Scientist: The target is L-dopachrome isomerase from land plants (Embryophyta), possibly just one domain of it: MPTLNLYTNVPVDTVVASDILKDATKAVAKIIGKPESYVMILLNGSVPIAFAGTEAPAAYGELISIGGLGPSVNGKLSSTIAEILETKLSIDCSRFYIKFYDVQRSFFGFNGSTF

The starting nanobody is: QVQLVESGGGLVQTGGSLRLSCAASGRTEDIWATGWFRQAPGKEREFVSSIILDVDITFYANSVKGRFTISRDNAKNTVYLQMNSLKAEDTAVYYCAAFKFGRSRLYRPDRYDYWGQGTQVTVSS

Predicted structure:
Amino acid sequence: MPTLNLYTNVPVDTVVASDILKDATKAVAKIIGKPESYVMILLNGSVPIAFAGTEAPAAYGELISIGGLGPSVNGKLSSTIAEILETKLSIDCSRFYIKFYDVQRSFFGFNGSTF
Amino acid sequence: QVQLVESGGGLVQTGGSLRLSCAASGRTEDIWATGWFRQAPGKEREFVSSIILDVDITFYANSVKGRFTISRDNAKNTVYLQMNSLKAEDTAVYYCAAFKFGRSRLYRPDRYDYWGQGTQVTVSS
């Protein structure tokens, strides 16, 4: 159920995307404390983004989870995802926003129902 | 506080291998990441590799990618740098470094709060 949705204006080739998806899955699962089998990572490259009035490399993320979030966990997620993006895509961490959503089971659909 | 002690340096022939160890002691449960840096005479300290301990995600400088491997042992207090296919340009003092919580740009030395004393690696033909 943890879902990380990432957007960037940087083009992302297939090999780099696979690396990011793999590392992000491991990071989200471990930091939140949920099985990798429940983690979904979306990576959207080449999306027009302006930040601070420029189109220099940037990214935006949303992380949705049924519990497991809090100030300490969120800090670890923010810094880890930022490092992955900077290392793999050369996106400076000062040009990356991520928002965290703690949702109730009944507001998250899966397998034709809710959790 | 955290104390870091490197070991495993030495003299080795080109193409050889060494394994460096970084043993941490003190309040080690707060360490977020451990990195390896190196410094040749007259040069700035440069990034080699780092690992985010909780998640075991690793990063490498381009100059060592494919030749060096950073890892940690299950005891969580020791980080290793396996150095294979060594070249003369790998000659340097190698330092391990660590920091707690919430920082990006792990390739920058100024992100690290704790440093070891360094271990010499010399690669000769």
């Amino acid at each position: 159920m943890p879902t990380l949705n990432l957007y960037t204006n940087v083009p992302v080739d297939t090999v780099v995307a696979s690396d990011i998806l793999k590392d992000a899955t491991k990071a989200v699962a471990k930091i939140i404390g949920k099985p990798e089998s429940y983690v979904m990572i979306l990576l959207n490259g080449s999306v027009p983004i302006a930040f601070a009035g420029t189109e220099a490399p940037a990214a935006y993320g949303e992380l949705i989870s049924i519990g497991g979030l809090g100030p300490s966990v969120n800090g670890k997620l923010s810094s880890t995802i930022a490092e992955i993006l900077e290392t793999k895509l050369s996106i400076d961490c000062s040009r990356f926003y991520i928002k965290f959503y703690d949702v109730q089971r009944s507001f998250f659909g899966f397998n034709g129902s809710t959790f | 506080q955290v104390q870091l002690v490197e070991s495993g340096g030495g003299l080795v022939q080109t193409g050889g291998s060494l394994r460096l160890s970084c043993a941490a002691s003190g309040r080690t449960e707060d360490i977020w990441a451990t990195g390896w840096f190196r410094q040749a005479p007259g040069k700035e300290r440069e990034f080699v590799s780092s690992i985010i301990l909780d998640v075991d995600i690793t990063f490498y400088a381009n100059s060592v990618k494919g030749r060096f491997t950073i890892s940690r042992d299950n005891a969580k207090n020791t980080v290793y740098l396996q150095m294979n296919s060594l070249k003369a340009e790998d000659t340097a003092v190698y330092y391990c470094a660590a920091f707690k919580f919430g920082r990006s740009r792990l390739y920058r030395p100024d992100r690290y709060d704790y440093w070891g004393q360094g271990t010499q690696v010399t690669v000769s033909s």

All structures and binding outcomes here are computed predictions, not measurements.

Numbering sequentially along each chain, what happens when the nanobody takes Val55 to Tyr in CDR2 and Ser104 to Tyr in CDR3?

Colleague: The modelled interaction gets weaker. Val55 originally rests against the target's Ala27, Lys30 and Ile31, while Ser104 hydrogen-bonds to the backbone of target Ser79 and touches Cys93. The mutant cannot be placed reliably. Tyrosine may be too bulky at either site, but the mutations can't be judged separately.

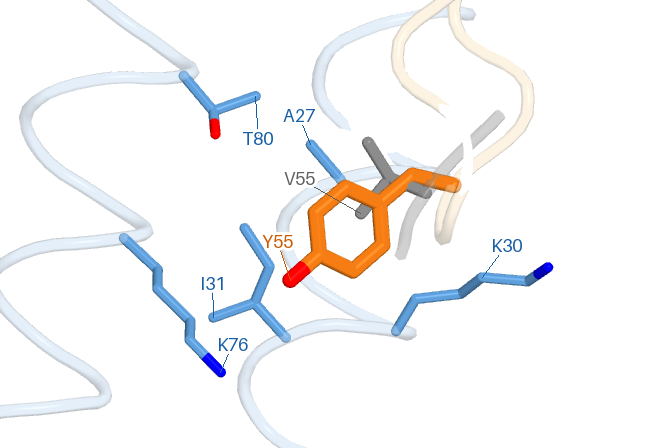
Val55 to Tyr near target Ala27, Lys30 and Ile31, with the old side chain gray, the new one orange and target residues blue. Dashes in these pictures mark polar contacts in a single prediction; the discussion ignores those that don't recur across predictions.

Scientist: What about Arg103 to His in CDR3?

Colleague: Predicted binding is essentially unchanged. Both side chains only graze the target's Ser79, so the arginine's charge seems to matter little. The nanobody's Phe101 picks up contact with target Gly75 and Lys76, to no evident benefit. The starting design remains the incumbent.

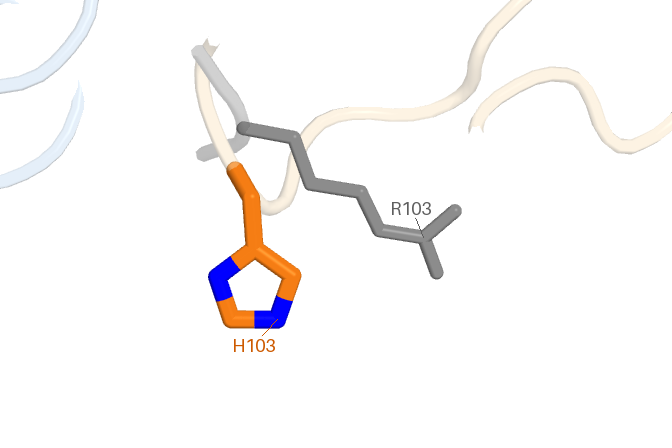
Arg103 to His, with no target residue near enough to draw.

Scientist: Suppose we combine Ser104 to Asp with Arg105 to Ser in the same loop.

Colleague: That is a poorer predicted binder, and we drop it. Arg105 forms salt bridges with the target's Glu86 and Asp92, touches Cys93 and makes a backbone hydrogen bond to Glu83. The mutant has no dependable pose. Removing a positive charge and adding a negative one beside this acidic patch could cause repulsion.

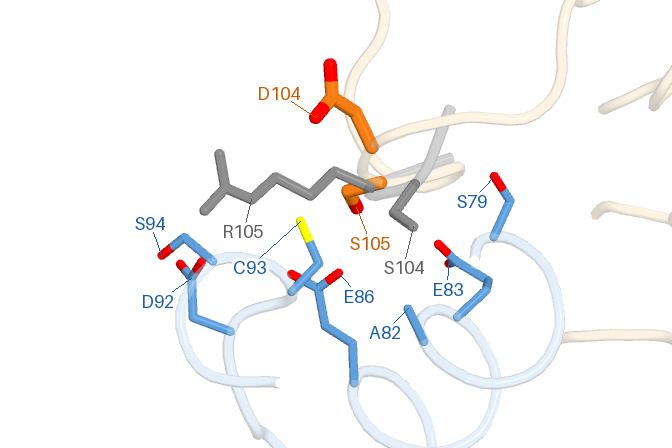
Ser104 to Asp and Arg105 to Ser, with target Ser79, Glu83, Glu86, Asp92 and Cys93.

Scientist: And the nanobody's own Ile31 to Val, in CDR1?

Colleague: The modelled interaction holds about level. Neither residue keeps in contact with the target, so losing a methyl group plausibly matters little. The nanobody's Tyr107 gains some packing against target Glu86, but the incumbent stays.

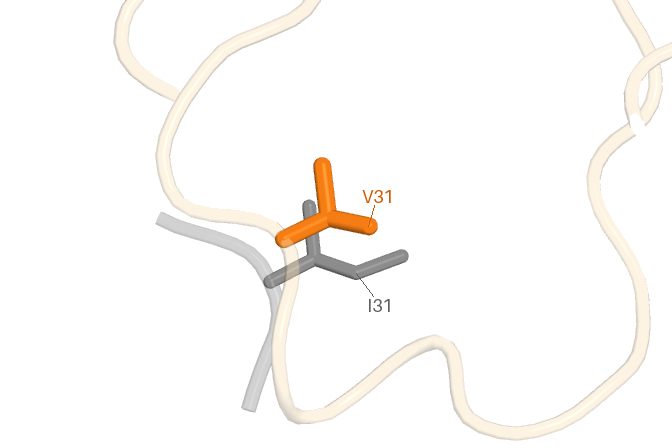
Nanobody Ile31 to Val, with no target residue within drawing range.

Scientist: How does Ser104 to Val with Arg105 to Gly fare?

Colleague: The modelled interaction gets stronger, and this mutant becomes the incumbent. Val104 gives up serine's hydrogen bond and nestles against the target's Ala82, Glu83, Glu86 and Cys93. Gly105 loses the salt bridges but keeps the backbone hydrogen bond to Glu83, and the nanobody's Phe101 now touches target Gly75.

Exposed salt bridges often contribute little because water competes for the charges. Snug nonpolar packing, perhaps helped by glycine's flexibility, may be worth more here, though neither mutation can take the credit alone.

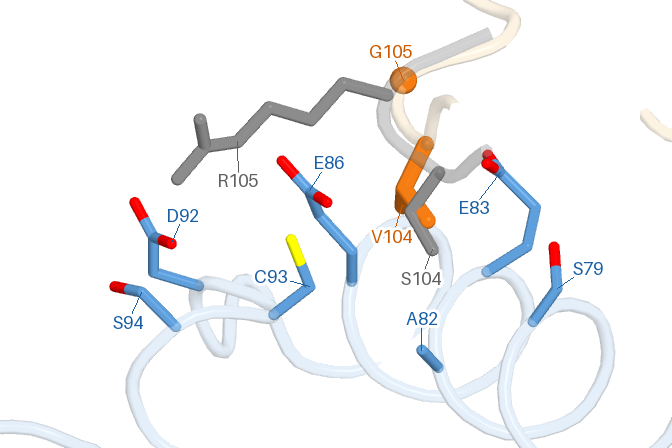
Ser104 to Val and Arg105 to Gly, with target Ala82, Glu83, Glu86, Asp92 and Cys93.

Scientist: From there, what do Val55 to Asp and Val104 to Lys do?

Colleague: They make a far poorer predicted binder, with no trustworthy placement on the target. In the incumbent, Val55 covers target Ala27, Lys30 and Ile31, and Val104 covers the patch around Ala82 and Cys93. Each new charge has an opposite charge nearby, but burying it probably costs more than pairing could repay. Either mutation could be responsible, and both valines stay.

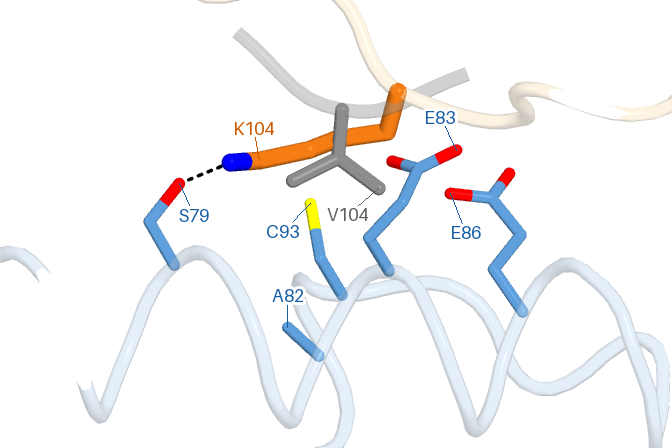
Val104 to Lys, with target Ala82, Glu83, Glu86 and Cys93.

Scientist: What about Ile57 to Ser on its own, in CDR2?

Colleague: The modelled interaction becomes much weaker. Ile57 lies against Asp23 and Ala27 on a target helix, and with serine the complex no longer settles into a reliable arrangement. A small polar side chain presumably cannot cover that surface, which suggests Ile57 is a hydrophobic anchor. We keep it.

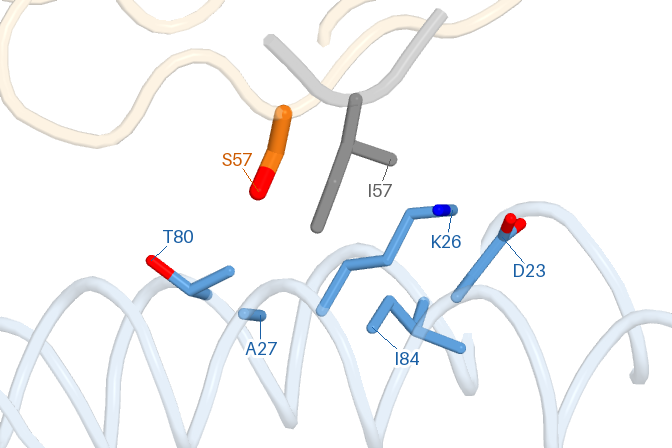
Ile57 to Ser, with target Asp23, Lys26 and Ala27.

Scientist: And Asp54 to Met, also in CDR2?

Colleague: This mutant is a better predicted binder and takes over as the incumbent. Asp54 has a salt bridge with the target's Lys76 and a backbone hydrogen bond to Lys30. Met54 replaces them with packing against target Ile31 and Lys76. Its flexible, nonpolar side chain probably suits isoleucine and the hydrocarbon stem of lysine, and is easier to strip of water than aspartate.

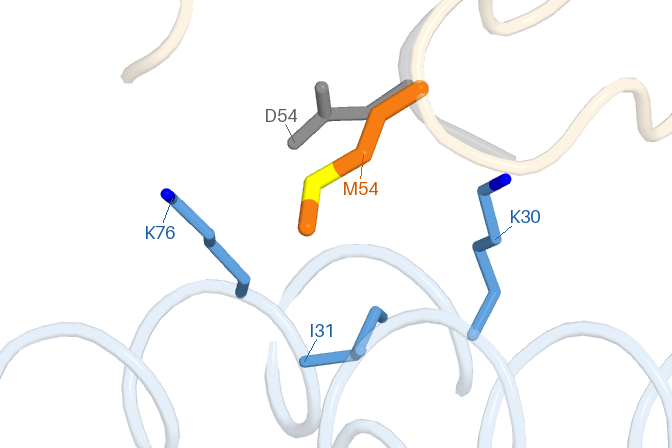
Asp54 to Met, with target Lys30, Ile31 and Lys76.

Scientist: What comes of Leu106 to Ile with Asp113 to Ala, both in CDR3?

Colleague: There is no real change in predicted binding, so neither is adopted. Like leucine, Ile106 leans on the target's Glu83 and makes a backbone hydrogen bond to it, and it also reaches Thr87. Position 113 has no lasting target contact either way. The similar size and chemistry of the two isomers may explain the tolerance.

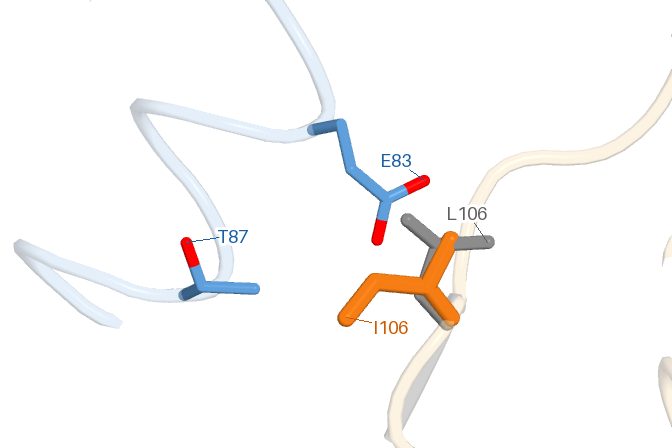
Leu106 to Ile, with target Glu83 and Thr87.

Scientist: Take Val55 to Ala and Phe59 to Met, in CDR2.

Colleague: Together they weaken the modelled interaction. Ala55 still touches the target's Ala27 and Ile31 but loses Lys30. Met59 keeps phenylalanine's contacts with target Glu83 and Thr87 but loses Ile84. The nanobody's Ile57 gains contact with target Lys26, apparently without compensating. Thinner packing at either mutated site could explain the decline, and the incumbent stands.

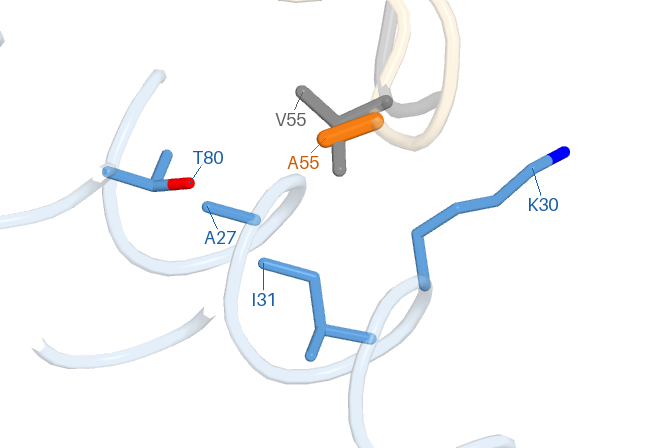
Val55 to Ala, with target Ala27, Lys30 and Ile31.

Scientist: How about Phe101 to Thr with Tyr107 to His, in CDR3?

Colleague: The result is a poorer predicted binder, which we set aside. Phe101 spreads across the target's Gly75, Lys76 and Ser79, whereas threonine makes no consistent contact. His107 still touches target Glu86 but lacks tyrosine's hydrogen bond to it. I suspect the lost phenyl ring, since glycine leaves a flat spot on a helix that a ring can cover, but this pair doesn't isolate it.

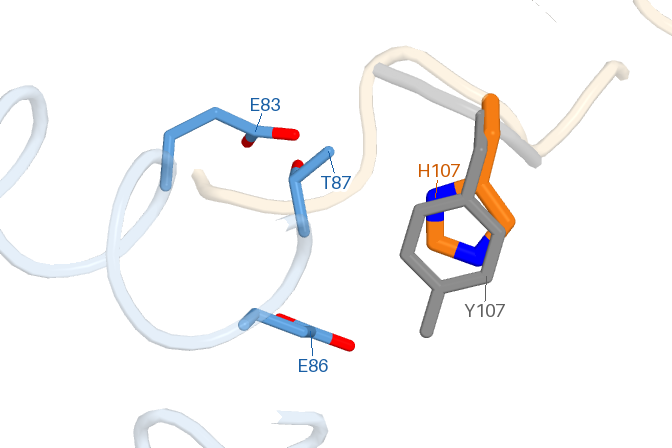
Tyr107 to His, with target Glu83, Glu86 and Thr87.

Scientist: And Asp56 to Gln in CDR2, together with Tyr107 to Leu?

Colleague: The modelled interaction is about as strong as before, so the incumbent stays. Gln56 preserves the backbone hydrogen bond to the target's Lys26, which may depend little on the side chain. Leu107 leaves target Glu86 and rests on Thr87. Unless the mutations offset each other, tyrosine's hydrogen bond looks dispensable.

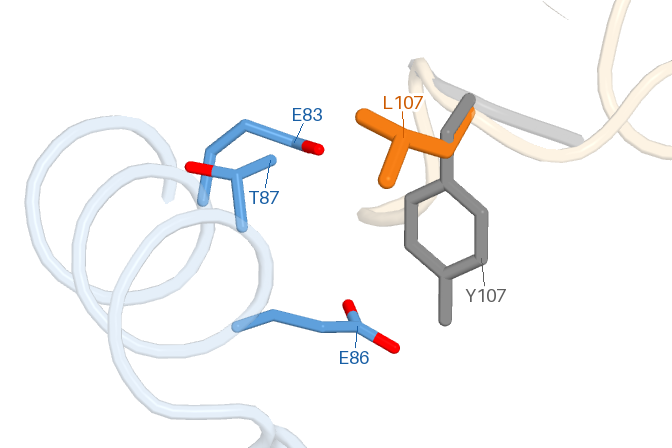
Tyr107 to Leu, with target Glu83, Glu86 and Thr87.

Scientist: What does Phe59 to Trp with Tyr107 to Glu give?

Colleague: A poorer predicted binder, and neither mutation is kept. Trp59 retains packing with the target's Glu83, Ile84 and Thr87, and adds a hydrogen bond to Thr87. Glu107 loses target Glu86 and touches Thr87 instead. A negative charge near Glu83 and Glu86 may be repelled, or the larger ring may fit awkwardly.

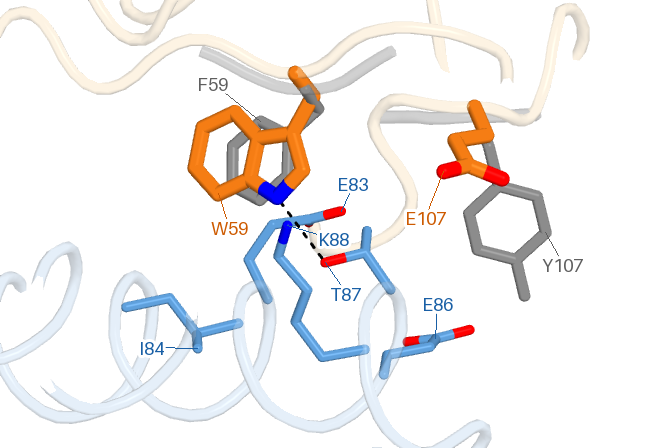
Phe59 to Trp and Tyr107 to Glu, with target Glu83, Ile84, Glu86 and Thr87.

Scientist: What if Phe59 to Leu accompanies Leu106 to Ile?

Colleague: The modelled interaction weakens, leaving the incumbent in place. Leu59 holds on to the target's Thr87 but loses Glu83 and Ile84, while Ile106 keeps its Glu83 contacts. Elsewhere, the nanobody's Ile57 slips from target Ala27 and Phe101 leaves Gly75 and Lys76. Its Ile52, Ile57 and Val104 newly touch target Glu83, Ile84 and Ser79, respectively. Since Ile106 was tolerated earlier, Leu59 is the likelier cause, perhaps by letting the interface shift.

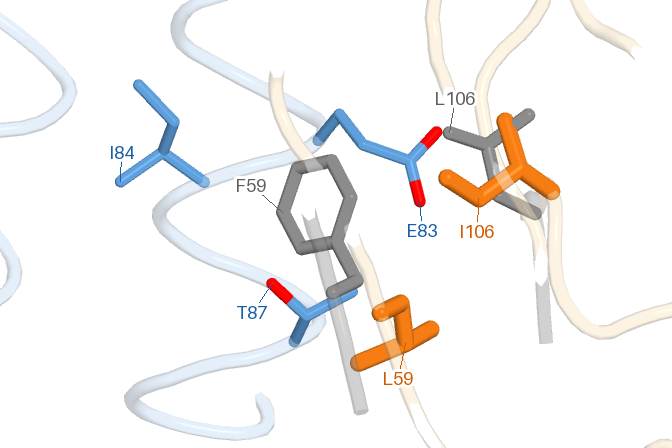
Phe59 to Leu and Leu106 to Ile, with target Glu83, Ile84 and Thr87.

Scientist: And Leu106 to Phe alone?

Colleague: It is a poorer predicted binder, so leucine stays. Phe106 has the same backbone hydrogen bond and packing with the target's Glu83, so the contacts don't explain the loss. The rigid ring may be harder to accommodate than leucine or isoleucine.

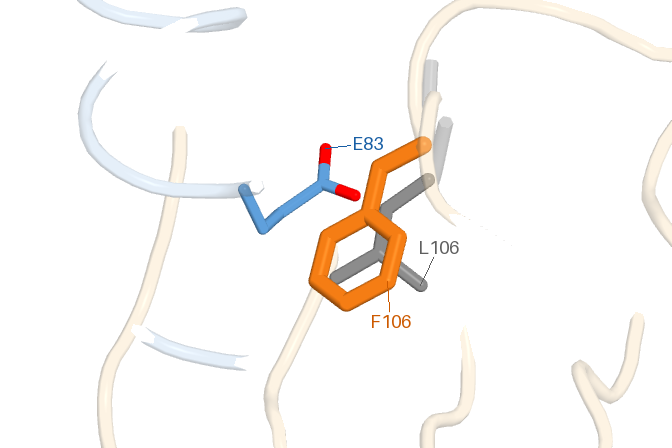
Leu106 to Phe, with target Glu83.

Scientist: What about Asp113 to Ala by itself?

Colleague: Predicted binding stays about the same, as does the incumbent. Neither side chain engages the target steadily. This also suggests that the earlier pairing with Ile106 combined two roughly neutral mutations.

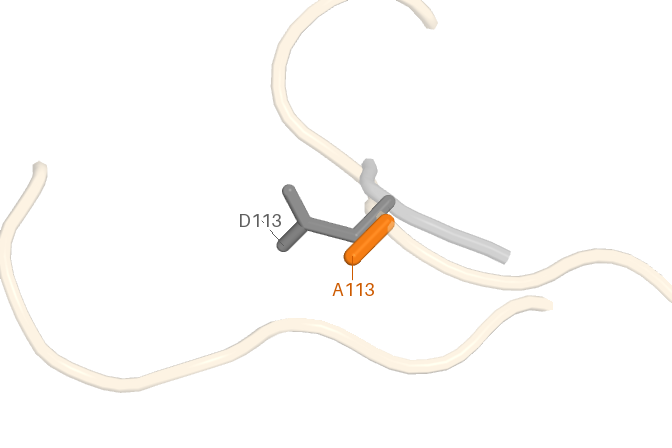
Asp113 to Ala, with no target residue close enough to show.

Scientist: How does Phe99 to Arg with Tyr107 to Ala turn out, in CDR3?

Colleague: The modelled interaction strengthens, making this the new incumbent. The contacts offer no explanation. Position 99 has no steady hold on the target before or after, Ala107 gives up tyrosine's hydrogen bond and packing with target Glu86, and the nanobody's Met54 loses target Lys76. A change in loop shape or overall charge might help, but neither mutation is tested alone.

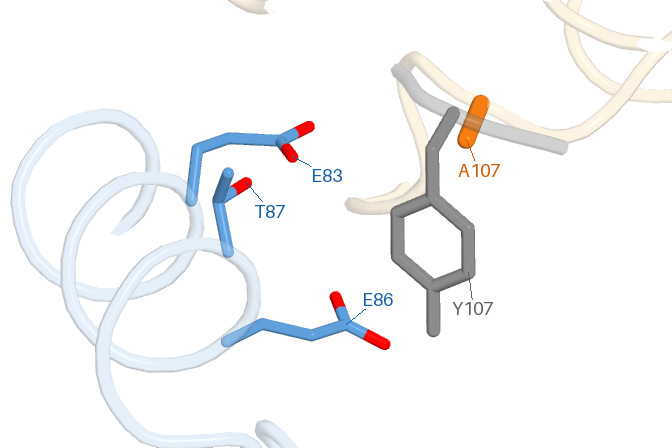
Tyr107 to Ala, with target Glu83, Glu86 and Thr87.

Scientist: Which design is best overall?

Colleague: That last mutant, a far better predicted binder than the start, with a confidently modelled interface. It carries Asp54 to Met, Phe99 to Arg, Ser104 to Val, Arg105 to Gly and Tyr107 to Ala.

Its sequence is: QVQLVESGGGLVQTGGSLRLSCAASGRTEDIWATGWFRQAPGKEREFVSSIILMVDITFYANSVKGRFTISRDNAKNTVYLQMNSLKAEDTAVYYCAARKFGRVGLARPDRYDYWGQGTQVTVSS

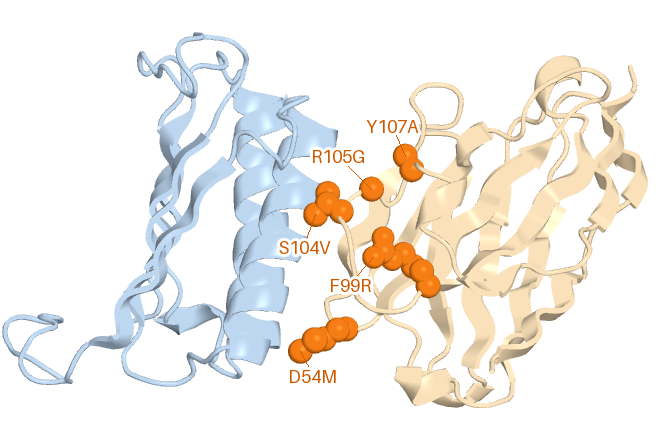
The whole final complex, with the target pale blue, the nanobody pale orange and side chains that differ from the start as orange spheres.

Scientist: So what does this target want from a binder?

Colleague: The predictions favor well-fitted nonpolar side chains across its helices, despite the many charges there. In CDR2, that means Met54 on target Ile31, compact Val55 on Ala27, Lys30 and Ile31, and Ile57 on Asp23 and Ala27. Aromatic rings cover other stretches: Trp32 on target Lys76, Phe59 on Glu83 and Thr87, and Phe101 on Gly75, Lys76 and Ser79. In CDR3, Val104 fits against target Ala82, Glu83 and Cys93, while position 106 suits leucine or isoleucine. Backbone hydrogen bonds tie nanobody residue 56 to target Lys26, and residues 105 and 106 to Glu83. The original salt bridges and Tyr107's hydrogen bond appear expendable.

The clearest things to avoid are a small polar residue at nanobody position 57 and phenylalanine at 106. With less certainty, because those mutations come in pairs, the predictions also disfavor charge or bulk at 55 and 104, shrinking Val55, replacing Phe59 or Phe101, and placing acidic side chains near the target's Glu83 and Glu86.